User: A lysine near the end of a helix on an M15 family metallopeptidase lies against this nanobody's CDR3 loop. What does the site around it want from a binder?

Target: MSLINEQAIFLRQMCNLIDYAEQHYATTGGELERTQAQHDANVKAGRSKATRSRHMDRCAIDLHFYQLNDGKFIEVTDKARLQNLGNYWKSLDPKNRWGGDWKNPFDPWHFERGVV

Starting nanobody: QVQLVESGGGLVQAGGSLRLSCAASGFLSSGSVTAWYRQAPGKEREWVAAISALDGSTKYADSVKGRFTISRDNAKNTVYLQMNSLKPEDTAVYYCYVADTPRYWGQGTQVTVSA

The predicted pose of the binder on its target:
Amino acid sequence: MSLINEQAIFLRQMCNLIDYAEQHYATTGGELERTQAQHDANVKAGRSKATRSRHMDRCAIDLHFYQLNDGKFIEVTDKARLQNLGNYWKSLDPKNRWGGDWKNPFDPWHFERGVV
Amino acid sequence: QVQLVESGGGLVQAGGSLRLSCAASGFLSSGSVTAWYRQAPGKEREWVAAISALDGSTKYADSVKGRFTISRDNAKNTVYLQMNSLKPEDTAVYYCYVADTPRYWGQGTQVTVSA
């Protein structure tokens, strides 16, 4: 399957996830595409150990989730509260992975279409 | 370990109805999401619908909206797919899939819709 076809599937599923998540949280977007230059900077600074990120293929998105508490938006980052969103993402496609299932690093913002 | 047992498949005429069941044995977290997939001969597996164990939220593929309804009976730990107004294009093996940690697949149940 071509990279363009993978990117198109990812983008449609990302829209589905965002629509689902907005039933429960205010949702904002972070990084979608990561350039080679940004990846190299992340590796040099110790923020990434990966040889390649799915962000570089435009097959990952970072999402931030907020709950409105007493007029203030409070970011939700704990695994237990976000597990349903991670599981919903994984339910859309067997290739889908959620960074909140990871331990090193724990990355609850990260949603990706993996490779085999 | 969780096992998923699908039932309710069969042969039905176009315009008819079937109800699929996916019964889970064992513990599933409150964050689990159950989806139905289908695979027709010579085609890729297609996501059909999903339901959250947490709050019962549902989503459907465009091709089945208005015809299929996914639901959950928490007491029986069972998810249903009510399929109405069936078309020959709905002919496929239907798989139950639970997204949790780990992920679980059923073995599939055949649905055949004759013209």

Advisor: Every structure and binding effect here is computed, not measured. Numbering is sequential along each chain, not by an antibody scheme. Substituted residues are the binder's, and those they touch are the target's. Each variant is compared with the template, the best design so far.

User: Gly31's backbone hydrogen-bonds to Asn84 and Asn87, while Ser57 touches Tyr20 and Gln23. Does binding survive G31K and S57Y intact?

Advisor: No, predicted binding weakens greatly. No reliable pose emerges, so contacts cannot explain why.

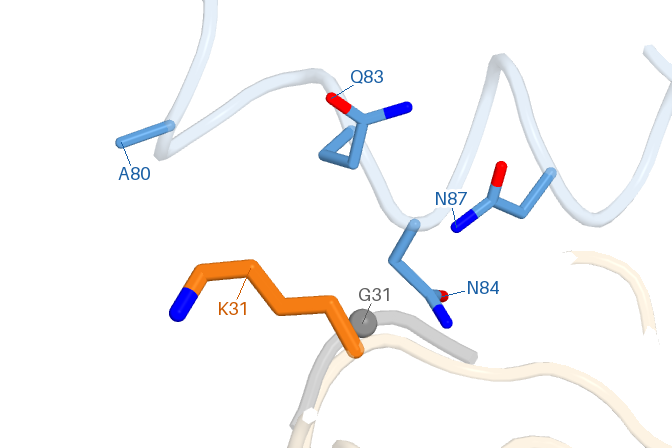
G31K overlaid on the template's pose by target Asn84 and Asn87, with the old side chain gray, the new orange and the target blue. Throughout, dashed lines are the polar contacts of just the one model drawn; only those that persist from model to model count as bonds in the text.

User: Ser32 grazes Asn84 and Asn87, Val33 rests on Asn87, Tyr88 and Ser91, and Tyr97 hydrogen-bonds to Lys90's backbone. Is binding increased, decreased or unchanged by S32P, V33I and Y97W?

Advisor: Sharply decreased in the prediction, with no settled pose. Losing the tyrosine hydroxyl may contribute.

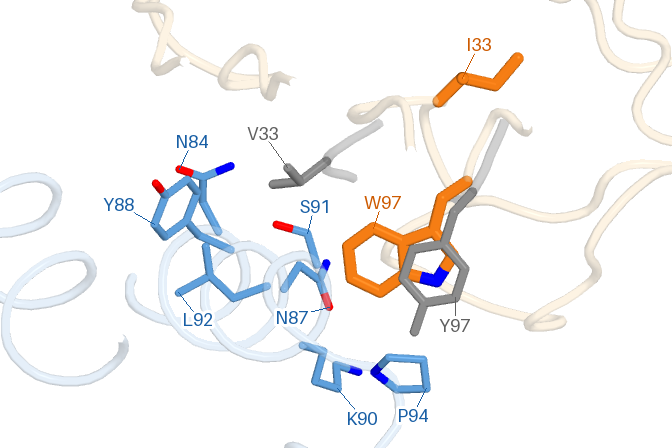
Y97W and V33I overlaid near target Tyr88, Lys90 and Ser91.

User: Val33 and, faintly, Ala50 touch Tyr88 and Ser91; Leu54 meets Asn84. True or false: V33N, A50R and L54E make a weaker binder.

Advisor: True, it is predicted to be far weaker, its placement uncertain. Burying polar groups in place of nonpolar ones may be costly.

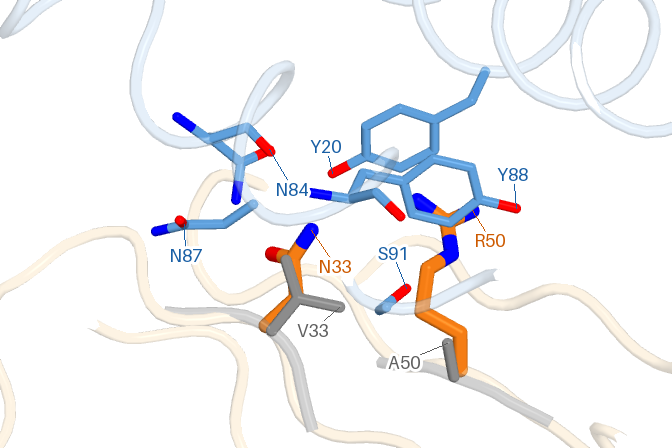
V33N and A50R overlaid near target Tyr88 and Ser91.

User: Gly31 and Val33 meet Asn87, and Arg103 hydrogen-bonds to the backbone of Pro94 and Asn96. Are G31S, V33T and R103Y deleterious?

Advisor: Yes, severely in the model, leaving no dependable pose. Tyrosine probably cannot reproduce arginine's bonds to backbone carbonyls.

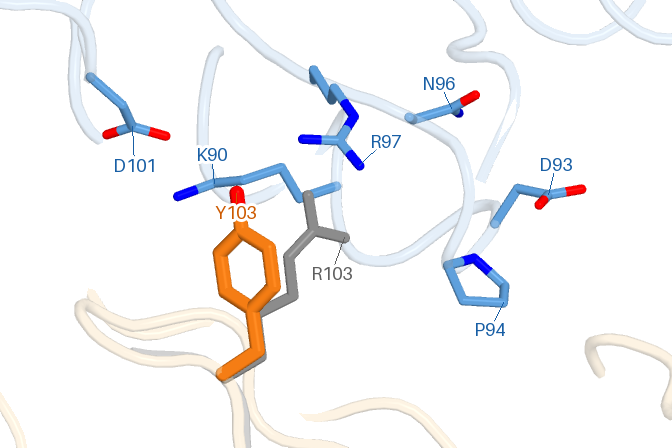
R103Y near target Lys90, Pro94 and Asn96.

User: Asp100's backbone bonds to Lys90, which Arg103 lies against. What consequence do D100Y and R103Y have?

Advisor: Predicted binding becomes much weaker, with no clear docking. Losing arginine is again a suspect, though never isolated.

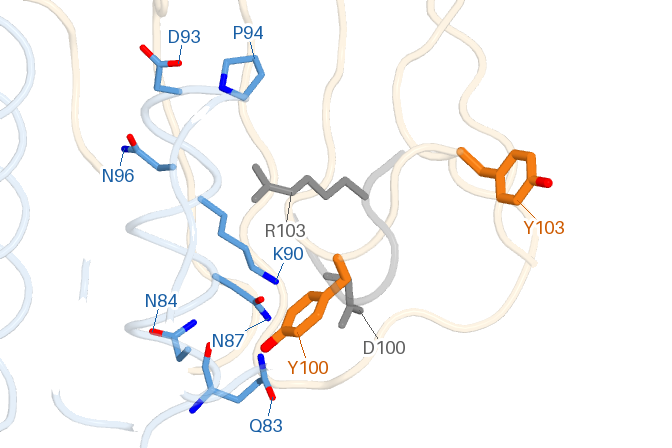
R103Y and D100Y overlaid near target Asn87, Lys90 and Pro94.

User: Gly31 bonds to Asn84 and Asn87, and Asp55 to His24. Does binding survive G31S and D55Y intact?

Advisor: No, it is predicted to weaken. Ser31 keeps the backbone bonds and reaches Gln83, while the binder's Ser52 switches from Asn84 to Tyr20. Tyr55 merely leans on His24, so the lost hydrogen bond may be the cost.

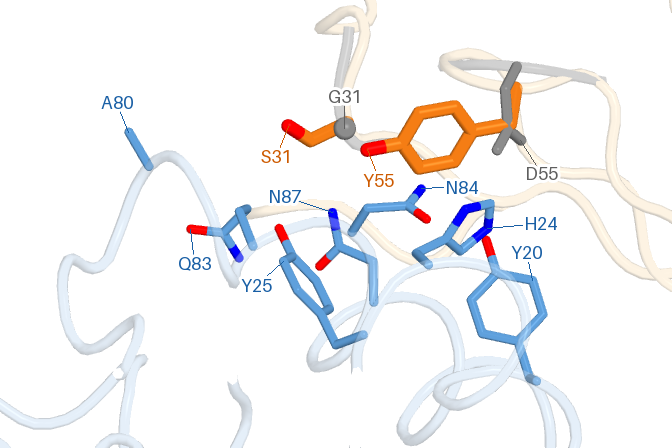
G31S and D55Y near target His24, Gln83 and Asn84.

User: Asp55 bonds to His24, and Ala99 nestles among Asn87, Lys90 and Ser91. Classify the effect of D55E with A99D.

Advisor: Computed binding is greatly decreased, and the pose is unresolved. A carboxylate plausibly fits poorly where alanine's methyl meets the helix.

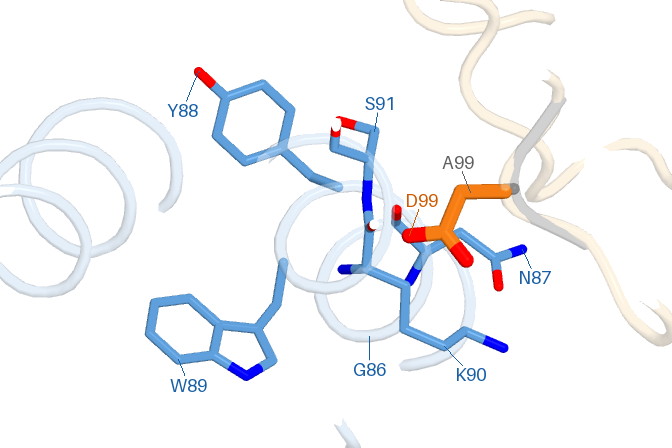
A99D overlaid near target Asn87, Lys90 and Ser91.

User: Ser32 skims Asn87, while Tyr97 and Ala99 contact Lys90 and Ser91. True or false: S32N, Y97L and A99G weaken binding.

Advisor: True, modelled binding falls steeply, without a trustworthy pose. Removing both hydroxyl and methyl may loosen CDR3's hold.

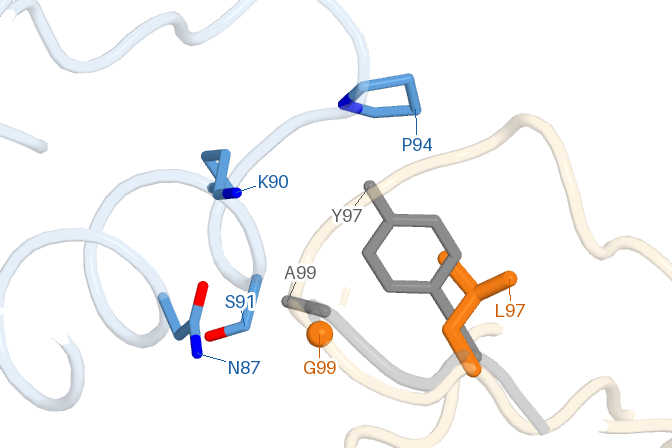
A99G and Y97L overlaid near target Lys90 and Ser91.

User: Ser52 bonds to Asn84, which Ser32 brushes, and Ala35 just reaches Ser91. Are S32R, A35S and S52A deleterious?

Advisor: Yes, strongly, by prediction. No pose is convincing; alanine's inability to hydrogen-bond through its side chain is one possible cause.

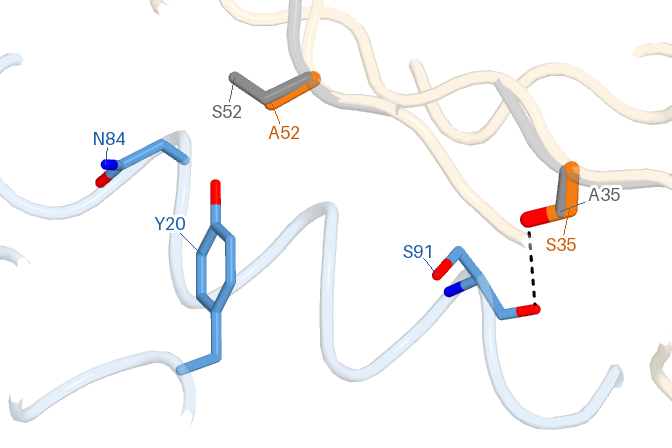
S52A and A35S near target Tyr20, Asn84 and Ser91.

User: Ser29 hardly meets Asn87, and Leu54 rests on Asn84. What do S29R and L54Q do to binding?

Advisor: It is expected to become much weaker, with no definite placement. Position 54 may prefer a nonpolar side chain.

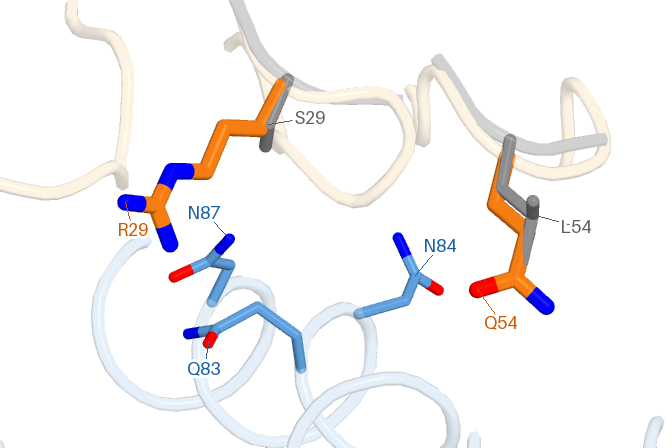
L54Q and S29R overlaid near target Asn84 and Asn87.

User: Tyr97 bonds to the backbone of Lys90, and Arg103 to that of Pro94 and Asn96. Does binding survive Y97V and R103Q?

Advisor: No, predicted binding drops heavily and the pose is uncertain. The shorter side chains probably cannot reach those carbonyls.

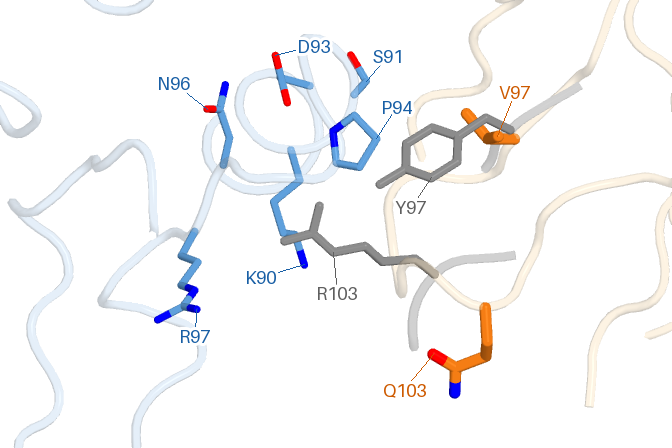
R103Q and Y97V overlaid near target Lys90, Pro94 and Asn96.

User: Gly31 bonds to Asn84 and Asn87, and Lys59 forms a salt bridge with Asp19. Classify G31P with K59I.

Advisor: Binding is greatly decreased in the model, with no credible pose. Proline lacks a backbone NH and isoleucine a charge; either could matter.

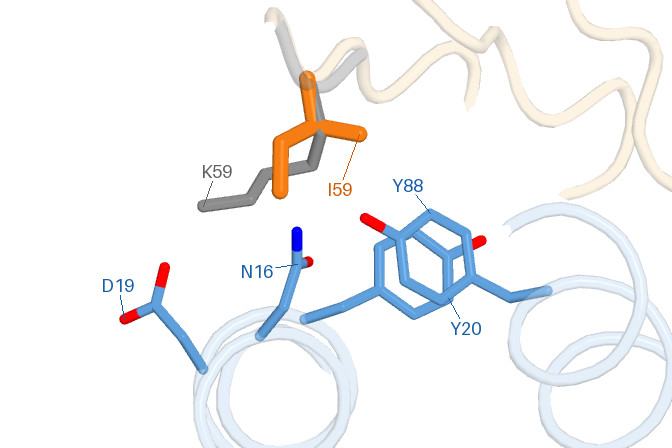
K59I overlaid near target Asp19, Tyr20 and Tyr88.

User: Ser32 lightly touches Asn87, while Tyr97 and Ala99 press against Ser91. True or false: S32T, Y97W and A99Q make a weaker binder.

Advisor: True, far weaker as computed, and not reliably placed. Larger residues at 97 and 99 may crowd the helix.

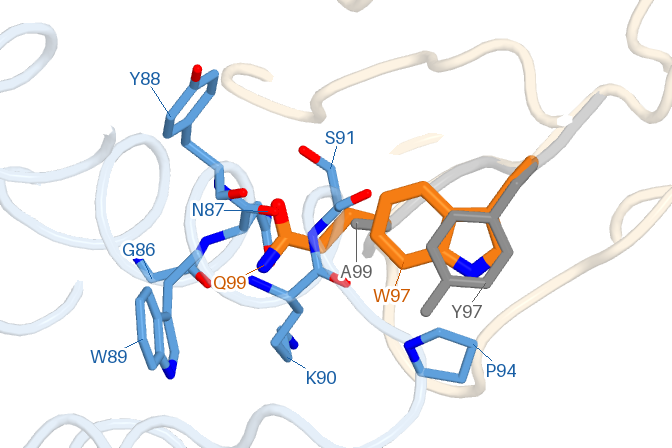
A99Q and Y97W overlaid near target Asn87, Lys90 and Ser91.

User: Ser32 grazes Asn84 and Asn87; Ser57 touches Tyr20 and bonds to Gln23. Are S32E and S57Y deleterious?

Advisor: No, they are predicted to be advantageous, and both enter the template. Tyr57 lies against Tyr20, Gln23 and Tyr88, and the binder's Asp55 gains a bond to Tyr20, although Gly31 and Ser52 lose theirs to Asn84. Glu32 scarcely contacts the target, so aromatic packing is the likelier, unproven, explanation.

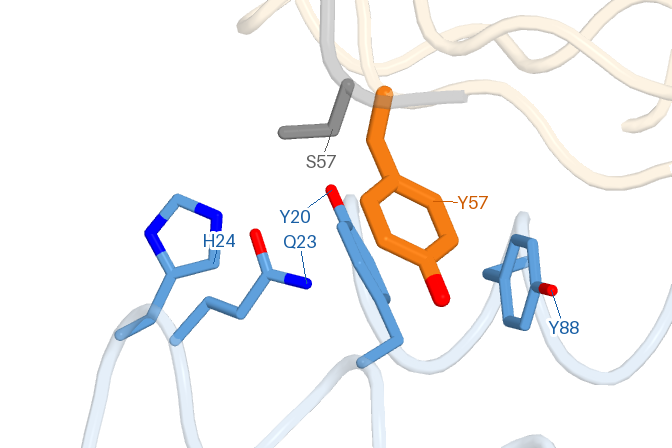
S57Y near target Tyr20, Gln23 and Tyr88.

User: Tyr57 covers that patch, and Arg103 bonds to Pro94 and Asn96. What consequence do Y57N and R103N have?

Advisor: Predicted binding becomes weaker. Asn57 bonds to Gln23 but misses Tyr88. Asn103 bonds to Lys90 instead of the loop backbone, and the binder's Tyr97 loses its hydrogen bond. Both asparagines may be too short.

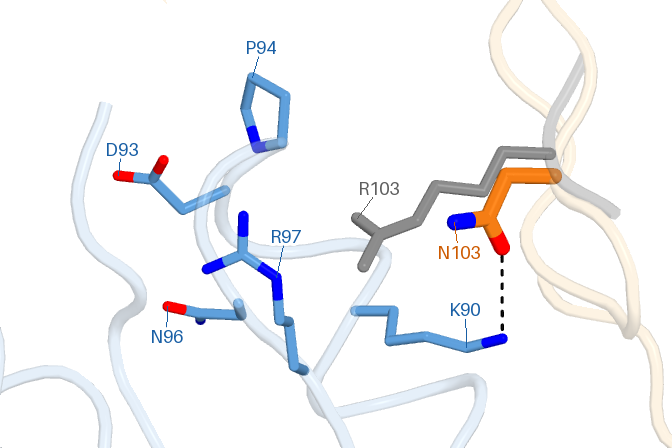
R103N near target Lys90, Pro94 and Asn96.

User: Gly31's backbone bonds to Asn87, Val33 touches Asn87, Tyr88 and Ser91, and Ser52 now bonds to Tyr20. Does binding survive G31S, V33T and S52D intact?

Advisor: Yes, and it improves in the prediction, so all three carry forward. Ser31 adds a bond to Asn87 and contact with Gln83 and Asn84. Thr33 retains Tyr88 and Ser91, and Asp52 both bonds to and lies against Tyr20. The binder's Lys59 regains its salt bridge with Asp19, while Asp55 releases Tyr20. A closer polar fit may explain the gain, but no substitution is isolated.

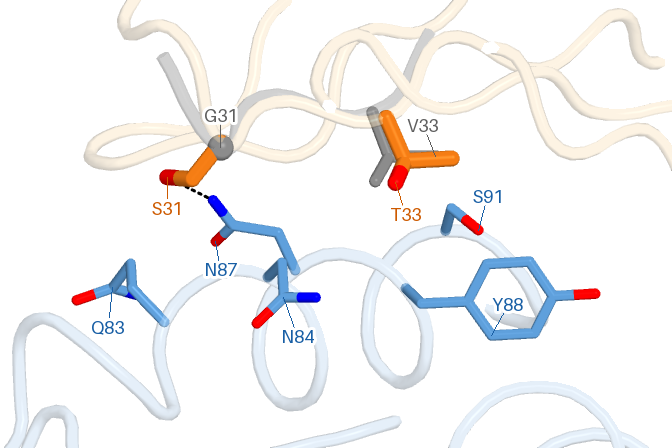
V33T and G31S near target Asn84, Asn87 and Tyr88.

User: Ser31 touches Gln83, Asn84 and Asn87, whereas Pro102 has no lasting contact. Classify S31K with P102E.

Advisor: Predicted binding is increased, and both join the template. Lys31 reaches Ala80's backbone while staying against Asn84 and keeping its backbone bond to Asn87. Glu102 has no stable partner, yet the binder's Asp100 gains a bond to Asn87, and Thr101 one to Lys90. Either lysine's reach or a loop freed of proline could help. Lys31 and Tyr57 fare badly together in the starting design, so their surroundings seem to matter.

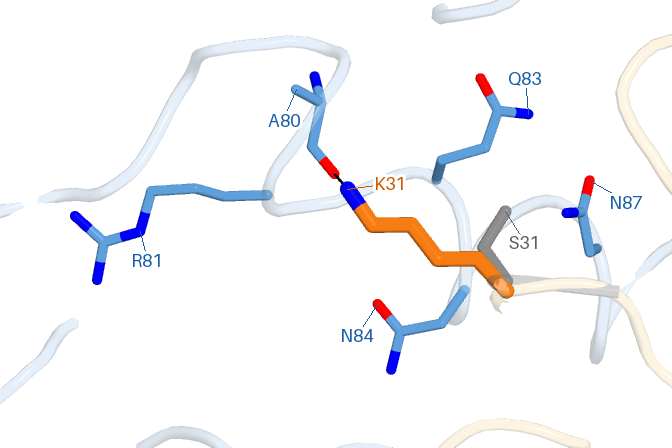
S31K near target Ala80, Asn84 and Asn87.

User: Tyr57 meets Tyr20, Gln23 and Tyr88; Asp100 bonds to Asn87 and Lys90, and Arg103 to Pro94 and Asn96. True or false: Y57W, D100A and R103W weaken binding.

Advisor: True, it is modelled as much weaker. Trp57 adds contact with Asp19 and a bond to Tyr88, but Ala100 loses Asn87, and Trp103 rests on Lys90 and Arg97 without bonding to the loop. Extra bulk apparently cannot repay CDR3's lost hydrogen bonds.

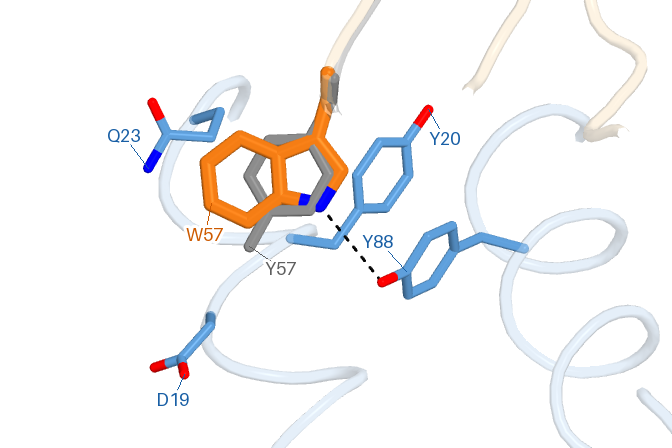
Y57W near target Asp19, Tyr20, Gln23 and Tyr88.

User: Asp52 bonds to Tyr20, and Arg103 to the target's loop backbone. Are D52S and R103K deleterious?

Advisor: Yes, the predicted loss is large. The pose shifts, neither new residue holds a contact, and the binder's Tyr97 and Thr101 lose their bonds to Lys90. Since earlier templates tolerate Ser52, the result suggests that charge alone cannot replace arginine's branched hydrogen-bond donors.

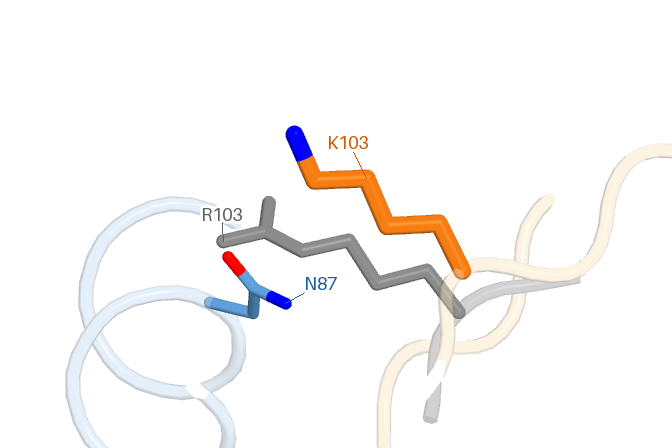
R103K near target Asn87, with the old binder laid onto the new pose.

User: Which design is best overall?

Advisor: The one carrying G31K, S32E, V33T, S52D, S57Y and P102E: QVQLVESGGGLVQAGGSLRLSCAASGFLSSKETTAWYRQAPGKEREWVAAIDALDGYTKYADSVKGRFTISRDNAKNTVYLQMNSLKPEDTAVYYCYVADTERYWGQGTQVTVSA

Its predicted binding is far better than the starting design's, and its interface is confidently modelled.

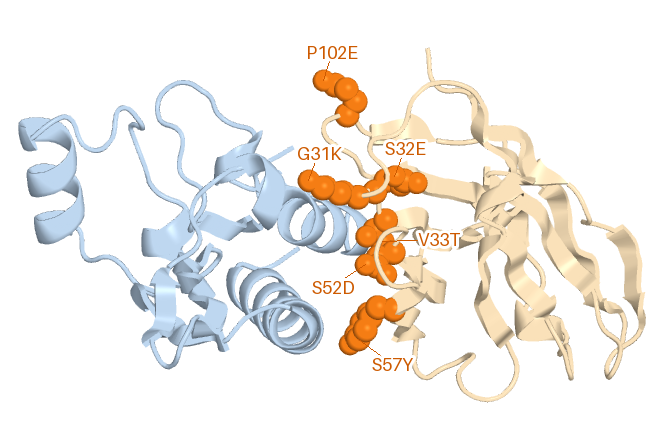
The final complex, with the target pale blue, the binder pale orange and side chains that differ from the start as orange spheres.

User: So what does this target want?

Advisor: The predictions favor hydrogen-bond donors for the target's exposed backbone from Lys90 to Asn96, supplied by the binder's Tyr37, Tyr97 and Arg103. Around them, small Ala99 fits against the helix, Asp100 bonds to Asn87, and Trp47 and Trp105 cover Leu92 and Pro94. Near the target's Tyr20 and Tyr88, they favor aromatic Tyr57, hydrogen-bonding Asp52 and compact Thr33, with Lys59 pairing with Asp19, Asp55 bonding to His24 and Lys31 reaching Ala80.

They disfavor replacing the binder's Arg103 or Tyr97, resizing Ala99, or making Leu54 polar. Because substitutions always come in groups here, each single-position preference remains an inference.